# Mutating a nanobody against a Coprobacter protein

The target is a T9SS type A sorting domain-containing protein from Coprobacter.

Target sequence: MALGLISAFNSFFTSDTKIRYTLSEDVVNANLYIYNMQGTQIKNISGLSGGAGVITINGRELKAGMYIYTLIADGKEVDTKRMILTD

Starting nanobody, numbered sequentially along the chain: EVQLQASGGGFVQPGGSLRLSCAASGATSSPIMTGWFRQAPGKEREFVSAIIGRRGGSHYYADSVKGRFTISRDNSKNTVYLQMNSLRAEDTATYYCAWRFVTSSGPAYVYWGQGTQVTVSS

Backbone model:
């Protein structure tokens, strides 16, 4: 079973949001989904593989607000967390 | 098919308390999000509180309700609760519960309850 950890933080200087993840090295395929609080899927970031990585969300891609992000690895939910994007 | 039954609304004076409940039936797996939203007449639905994540999850609150509302979940009863204390007139709204589950293709389903009316007035 794949295990992953995700965390998100805003870049103060560029308004980018970075999401760090760690997956078991044997994970073949993973996706990060981002939803608004009403449940609408805003982004699907595909092609993630095992090991550690960082995903950058450009500051102009998402409005300020609260979002849920979910890491799915090889068809199974690994972690789901909230993030707050600020101006 | 998951169905959500929200209850516990009513009339209450400012400063009073209410406890909302949202029971799920037909659920075959644990949700990754259970939460409460509210909508006052003429306003958009807004986030109130949620438990997000696996293994008991983390509790989140809108700034307007922090310190007054407490969310909790009883997994044995498939029920999420919202304890609302120190109620104010601005808390008047229809409160909706929402549950989100993961599918094999990613989180696809958010189930909404029918809502329960909370009215705070003297």
């Amino acid at each position: 079973m794949a295990l992953g950890l995700i965390s998100a933080f805003n870049s103060f200087f560029t308004s980018d949001t970075k999401i760090r993840y760690t997956l078991s090295e044997d994970v073949v395929n993973a996706n990060l989904y981002i939803y608004n609080m009403q449940g609408t899927q805003i982004k699907n970031i595909s092609g993630l593989s095992g090991g550690a990585g960082v995903i950058t969300i450009n500051g102009r891609e998402l409005k300020a607000g609260m979002y849920i992000y979910t890491l799915i690895a090889d068809g199974k939910e690994v972690d789901t967390k909230r993030m707050i994007l600020t101006d | 098919e998951v169905q959500l039954q929200a209850s516990g609304g009513g009339f209450v004076q400012p400063g009073g308390s209410l406890r909302l409940s949202c029971a799920a039936s037909g659920a075959t797996s644990s949700p990754i999000m259970t939460g409460w939203f509210r909508q006052a007449p003429g306003k958009e639905r807004e986030f109130v509180s949620a438990i997000i994540g696996r293994r008991g999850g983390s509790h989140y609150y809108a700034d307007s309700v922090k310190g007054r509302f407490t969310i909790s979940r009883d997994n044995s009863k498939n029920t999420v609760y919202l304890q609302m204390n120190s109620l104010r007139a601005e808390d008047t709204a229809t409160y909706y519960c929402a549950w989100r589950f993961v599918t094999s293709s990613g989180p696809a389903y958010v189930y909404w309850g029918q809502g329960t009316q909370v009215t705070v007035s003297s």

All structures and outcomes here are computed predictions, untested by experiment.

1. The first variant mutates I to T at position 32 in the nanobody's CDR1, where isoleucine packs against the target's E77 and T80. Predicted affinity is far lower, and the starting design remains the current lead. No reliable pose emerges, but threonine may be too small and polar to cover that surface.

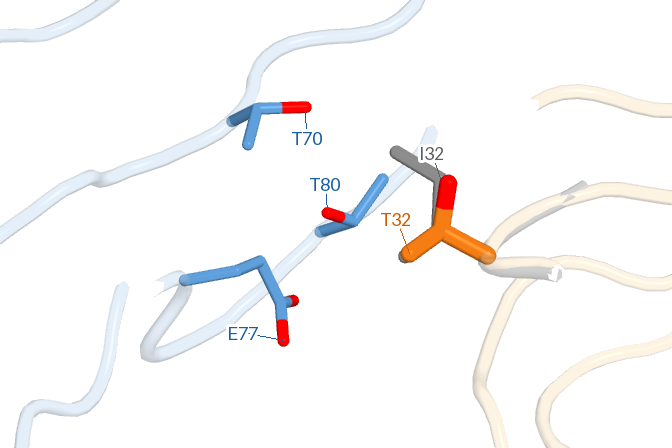
I to T at 32 near target T70, E77 and T80, overlaid on the earlier pose, with the old side chain gray, the new one orange and target residues blue. In every panel, a dashed line is a polar contact in that particular model; a bond that most other predictions lack is treated as absent in the text.

2. Two CDR2 mutations come together: I to V at position 52 and R to D at position 54. I52 rests against target I68, T80, K81 and R82, while R54 forms a salt bridge with E77 and hydrogen bonds to its backbone. The pair is predicted to diminish binding, and the pose is uncertain. Lost packing or repulsion between aspartate and E77 could be responsible.

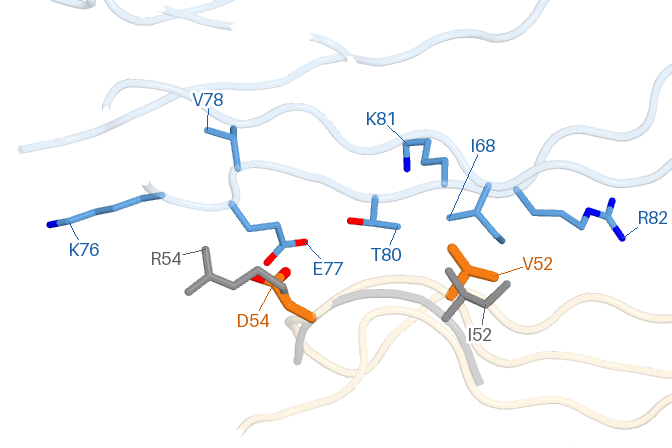
I to V at 52 and R to D at 54, with target I68, E77, T80 and R82.

3. Next is I to N at position 52 alone, replacing the side chain that covers target I68 and T80 through R82. This variant is far inferior by the score. It has no dependable pose, though asparagine plausibly offers too little surface for packing against I68.

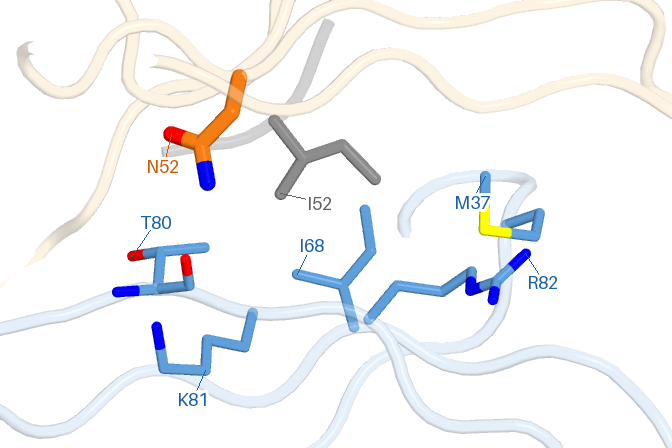
I to N at 52, overlaid on the earlier pose, with target M37, I68, T80 and R82.

4. R to S at position 54 replaces the arginine paired with target E77. The variant is predicted to bind more tightly and becomes the current lead. Serine hydrogen bonds to E77, suggesting that a short donor serves better here than a long, flexible side chain, even without the salt bridge.

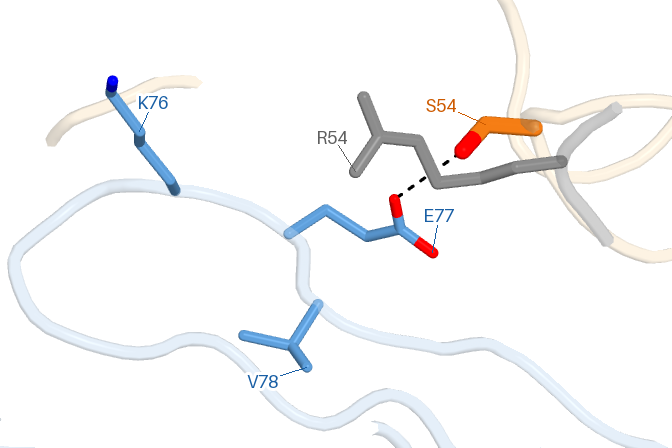
R to S at 54, with target K76, E77 and V78.

5. Next door, R55 hydrogen bonds to the backbone of target V78. Mutating R to H at position 55 is predicted to be neutral and is not kept. Histidine makes no lasting contact, so the arginine's bond seems to contribute little.

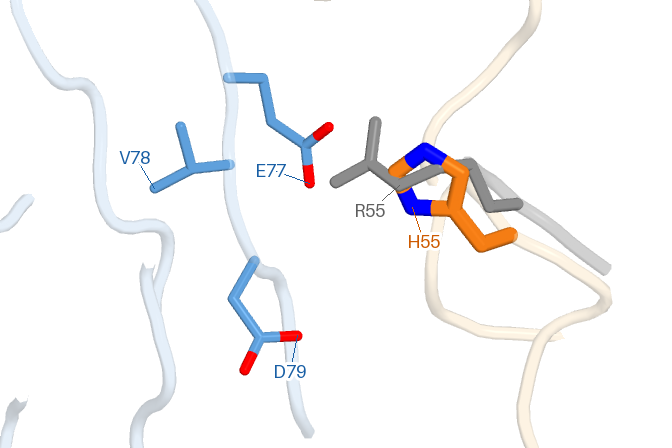
R to H at 55, with target E77, V78 and D79.

6. In CDR3, V to T at position 102 accompanies V to A at position 110. V102 packs against target I72 and E77, and V110 against G39. Predicted affinity is lower. T102 keeps the same partners, but A110 falls out of steady contact, and the nanobody's R100 loses a hydrogen bond to the backbone of target N36. Either mutation could account for the decline.

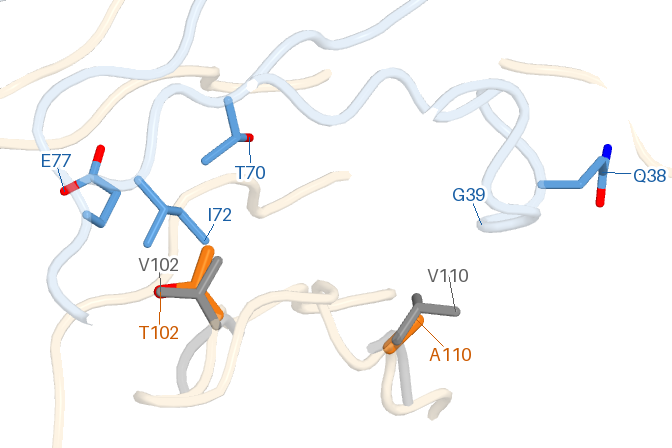
V to T at 102 and V to A at 110, with target G39, I72 and E77.

7. V to I at position 102 enlarges the side chain lying against target I72 and E77. The effect on binding is predicted to be neutral, so valine stays. Isoleucine keeps both contacts, and the backbones of nanobody S105 and G106 gain hydrogen bonds to target Y33 and Y35. The extra carbon appears to be tolerated, though the new bonds bring no clear benefit.

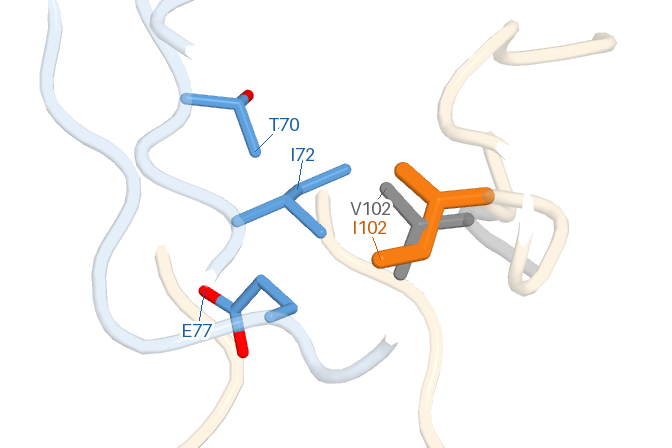
V to I at 102, with target T70, I72 and E77.

8. V to I at position 110 makes the same substitution beside target G39. Predicted affinity is essentially unchanged, and the current lead stands. Isoleucine still meets G39, and the bond from the nanobody's G106 backbone to target Y35 appears again. The added bulk seems to find nothing more to grip.

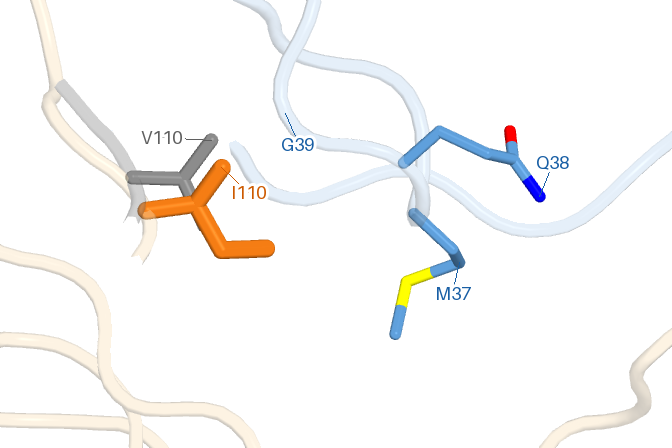
V to I at 110, with target M37, Q38 and G39.

9. This variant combines S to L at position 54 with T to R at position 103 in CDR3. S54 hydrogen bonds to target E77, while T103 only grazes G75. It is predicted to bind more weakly, with no trustworthy pose. Leucine's side chain cannot replace serine's hydrogen bond, but the new arginine may also contribute.

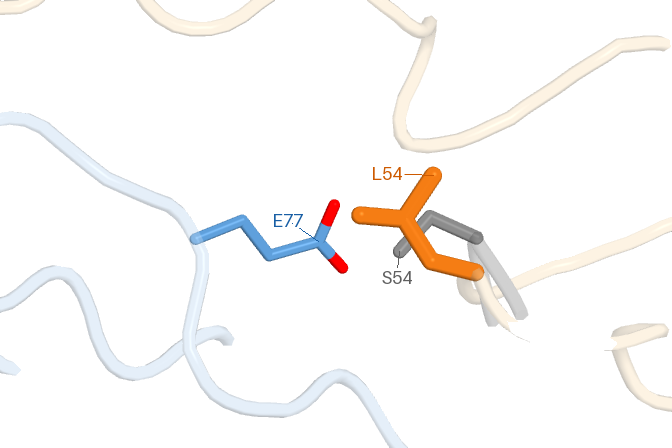
S to L at 54, with target E77.

10. M to F at position 33 in CDR1 is paired with Y to E at position 109 in CDR3. M33 touches target I68, and Y109 has no stable partner on the target. Together they are predicted to boost binding, and both enter the current lead. F33 reaches M37 as well as I68, while E109 makes no steady contact. Broader hydrophobic packing is a plausible reason, although neither mutation is tested alone.

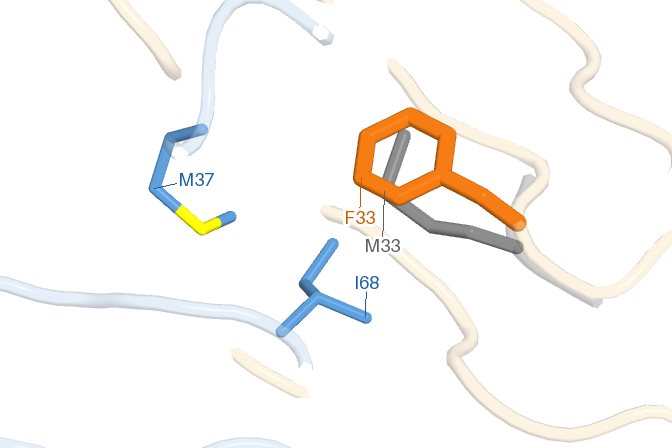
M to F at 33, with target M37 and I68.

11. V to Y at position 102 puts an aromatic ring where valine meets target I72 and E77. The mutation is predicted to be strongly deleterious, and the complex has no well-defined pose. Since isoleucine is tolerated here, tyrosine is probably too bulky.

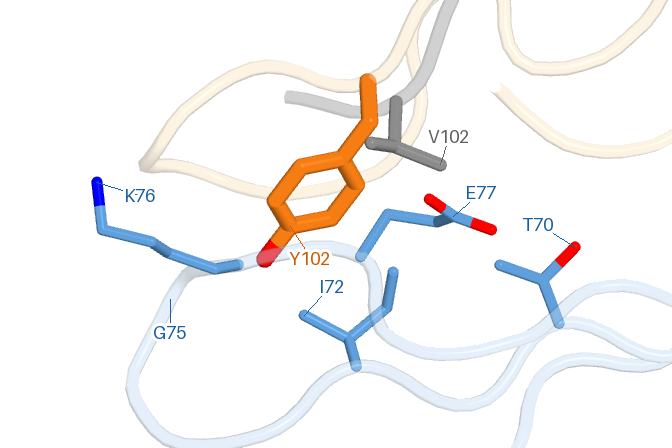
V to Y at 102, with target T70, I72, G75 and E77.

12. Two CDR3 neighbors change: S to L at position 105 and G to I at position 106. Their backbones hydrogen bond to target Y33 and Y35, respectively. The result is inferior by the score. Neither new residue holds a contact, and the nanobody's V102 no longer packs against E77. Bulky side chains may disfavor the loop shape that presents this backbone, particularly in place of flexible glycine.

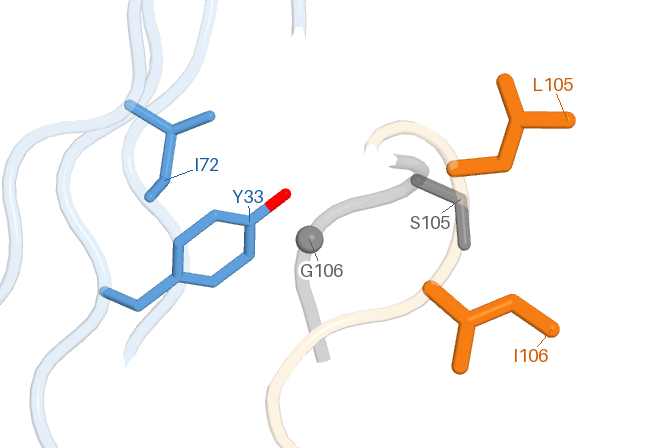
S to L at 105 and G to I at 106, with target Y33 and I72.

13. R to H at position 100 in CDR3 comes with V to D at position 102. R100 hydrogen bonds to the backbone of target N36 and M37 and lies against G39, while V102 contacts I72 and E77. Predicted affinity falls sharply, leaving no credible pose. Histidine lacks arginine's reach, and aspartate would put a negative charge near both hydrophobic I72 and acidic E77, so either could be costly.

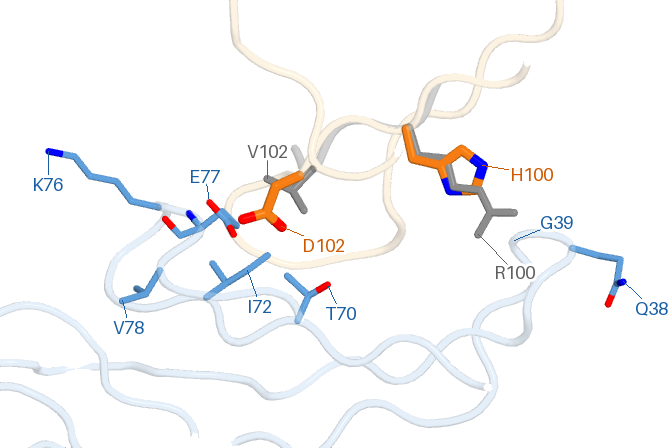
R to H at 100 and V to D at 102, overlaid on the earlier pose, with target G39, I72 and E77.

14. S to R at position 54 restores the original residue in place of the serine bonded to target E77. This is predicted to diminish binding. Arginine now packs against V78 and bonds to its backbone, without recovering the E77 salt bridge. The result again suggests that a compact donor suits this spot.

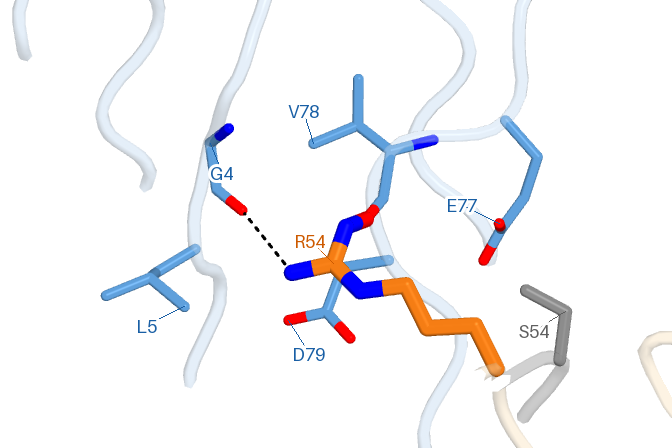
S to R at 54, with target E77, V78 and D79.

15. R to W at position 55 replaces an arginine that now just brushes target V78. The variant is predicted to bind more weakly. Tryptophan finds no steady partner, but neither does histidine in variant 5, so the contacts do not explain the difference.

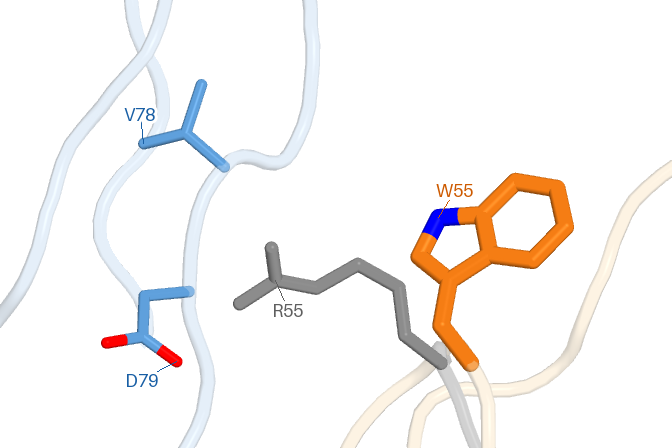
R to W at 55, with target V78 and D79.

16. I to H at position 52 changes the residue packed against target I68, T80, K81 and R82. Predicted affinity is much higher, making this the current lead. The pose shifts, with H52 packing against M37 and I68 and hydrogen bonding to the M37 backbone. The nanobody's F33 leaves I68 for Q38 and G39. In the framework, F47 moves from M37 to Q38, and F37 loses its contact with target M37. Histidine may succeed by combining a flat packing surface with a hydrogen bond, whereas asparagine, tried in an earlier background, is polar but has no ring.

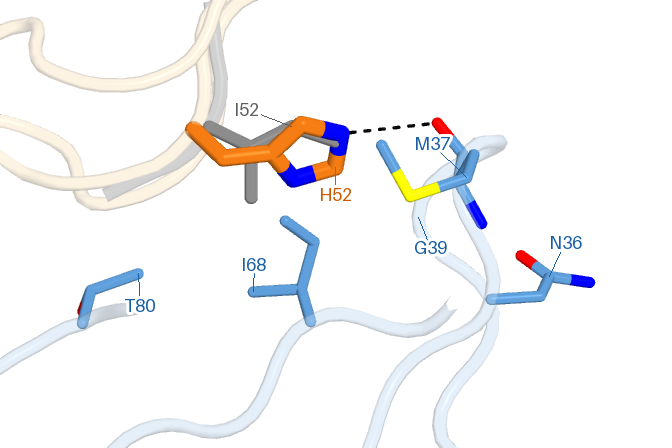
I to H at 52, with the old binder overlaid on the new pose, near target N36, M37, G39 and I68.

17. S to I at position 30 alters a CDR1 residue with no regular target contact. It is predicted to be neutral and is not carried forward. Isoleucine makes no steady contact either, probably because this position lies outside the interface.

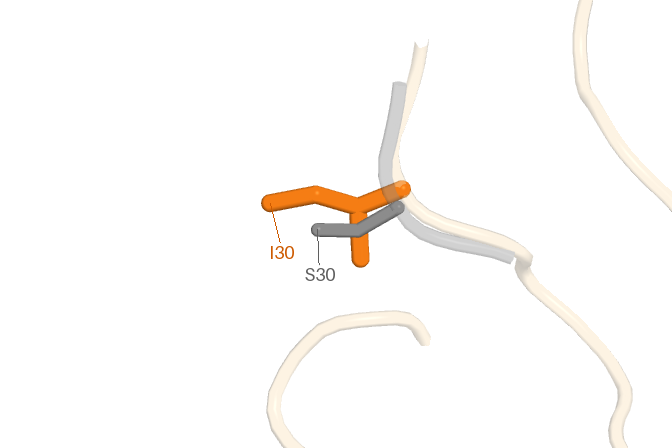
S to I at 30, with no target residue close enough to draw.

18. R to M at position 100 replaces an arginine that now packs against target Y35 and hydrogen bonds to the G39 backbone. The variant is predicted to bind far more weakly. Methionine touches Y35 and I68 in a different pose. It preserves some packing but has no side-chain donor, suggesting that arginine's hydrogen bond helps position the nanobody.

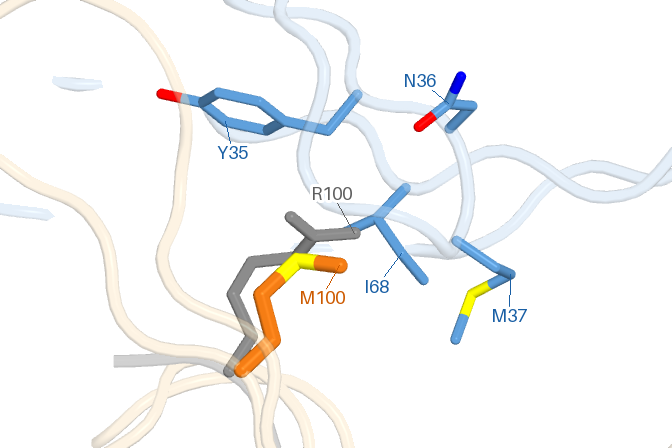
R to M at 100, with the old binder overlaid on the new pose, near target Y35, N36, M37 and I68.

The best design overall is variant 16, carrying M to F at 33, I to H at 52, R to S at 54 and Y to E at 109. It is far superior to the start by the score, and its interface is modelled with moderate confidence.

Final sequence: EVQLQASGGGFVQPGGSLRLSCAASGATSSPIFTGWFRQAPGKEREFVSAIHGSRGGSHYYADSVKGRFTISRDNSKNTVYLQMNSLRAEDTATYYCAWRFVTSSGPAEVYWGQGTQVTVSS

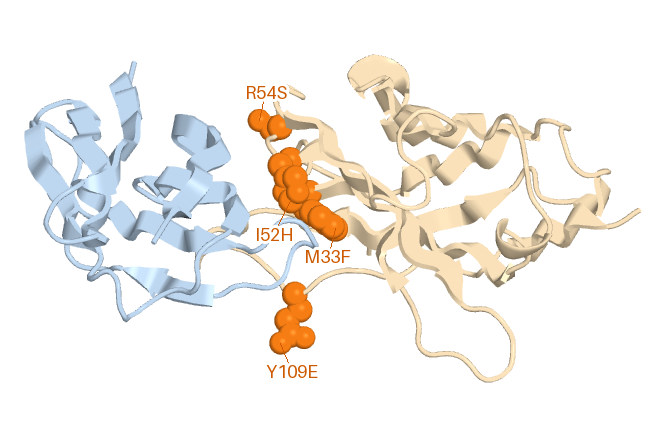
The final complex, with the target pale blue, the nanobody pale orange and the mutated side chains as orange spheres.

For this target, the predictions favor hydrogen bonds to the exposed loop from N36 to G39, supported by packing on the nearby strands. On the nanobody, that means histidine at 52, against target M37 and I68, and arginine at 100, across Y35 and reaching G39. Phenylalanines at 33 and 47 also meet the target loop, though their individual contributions are not isolated. Around target E77 and I72, the predictions favor a short donor such as serine at 54, isoleucine at 32, and valine or isoleucine at 102. The nanobody's Y60 and P107 add packing but remain untested.

The predictions argue against threonine at 32, asparagine at 52, arginine at 54, tryptophan at 55, methionine at 100 and tyrosine at 102. More tentatively, since these come from paired mutations, they disfavor acidic side chains near target E77 and added bulk at nanobody positions 105 and 106.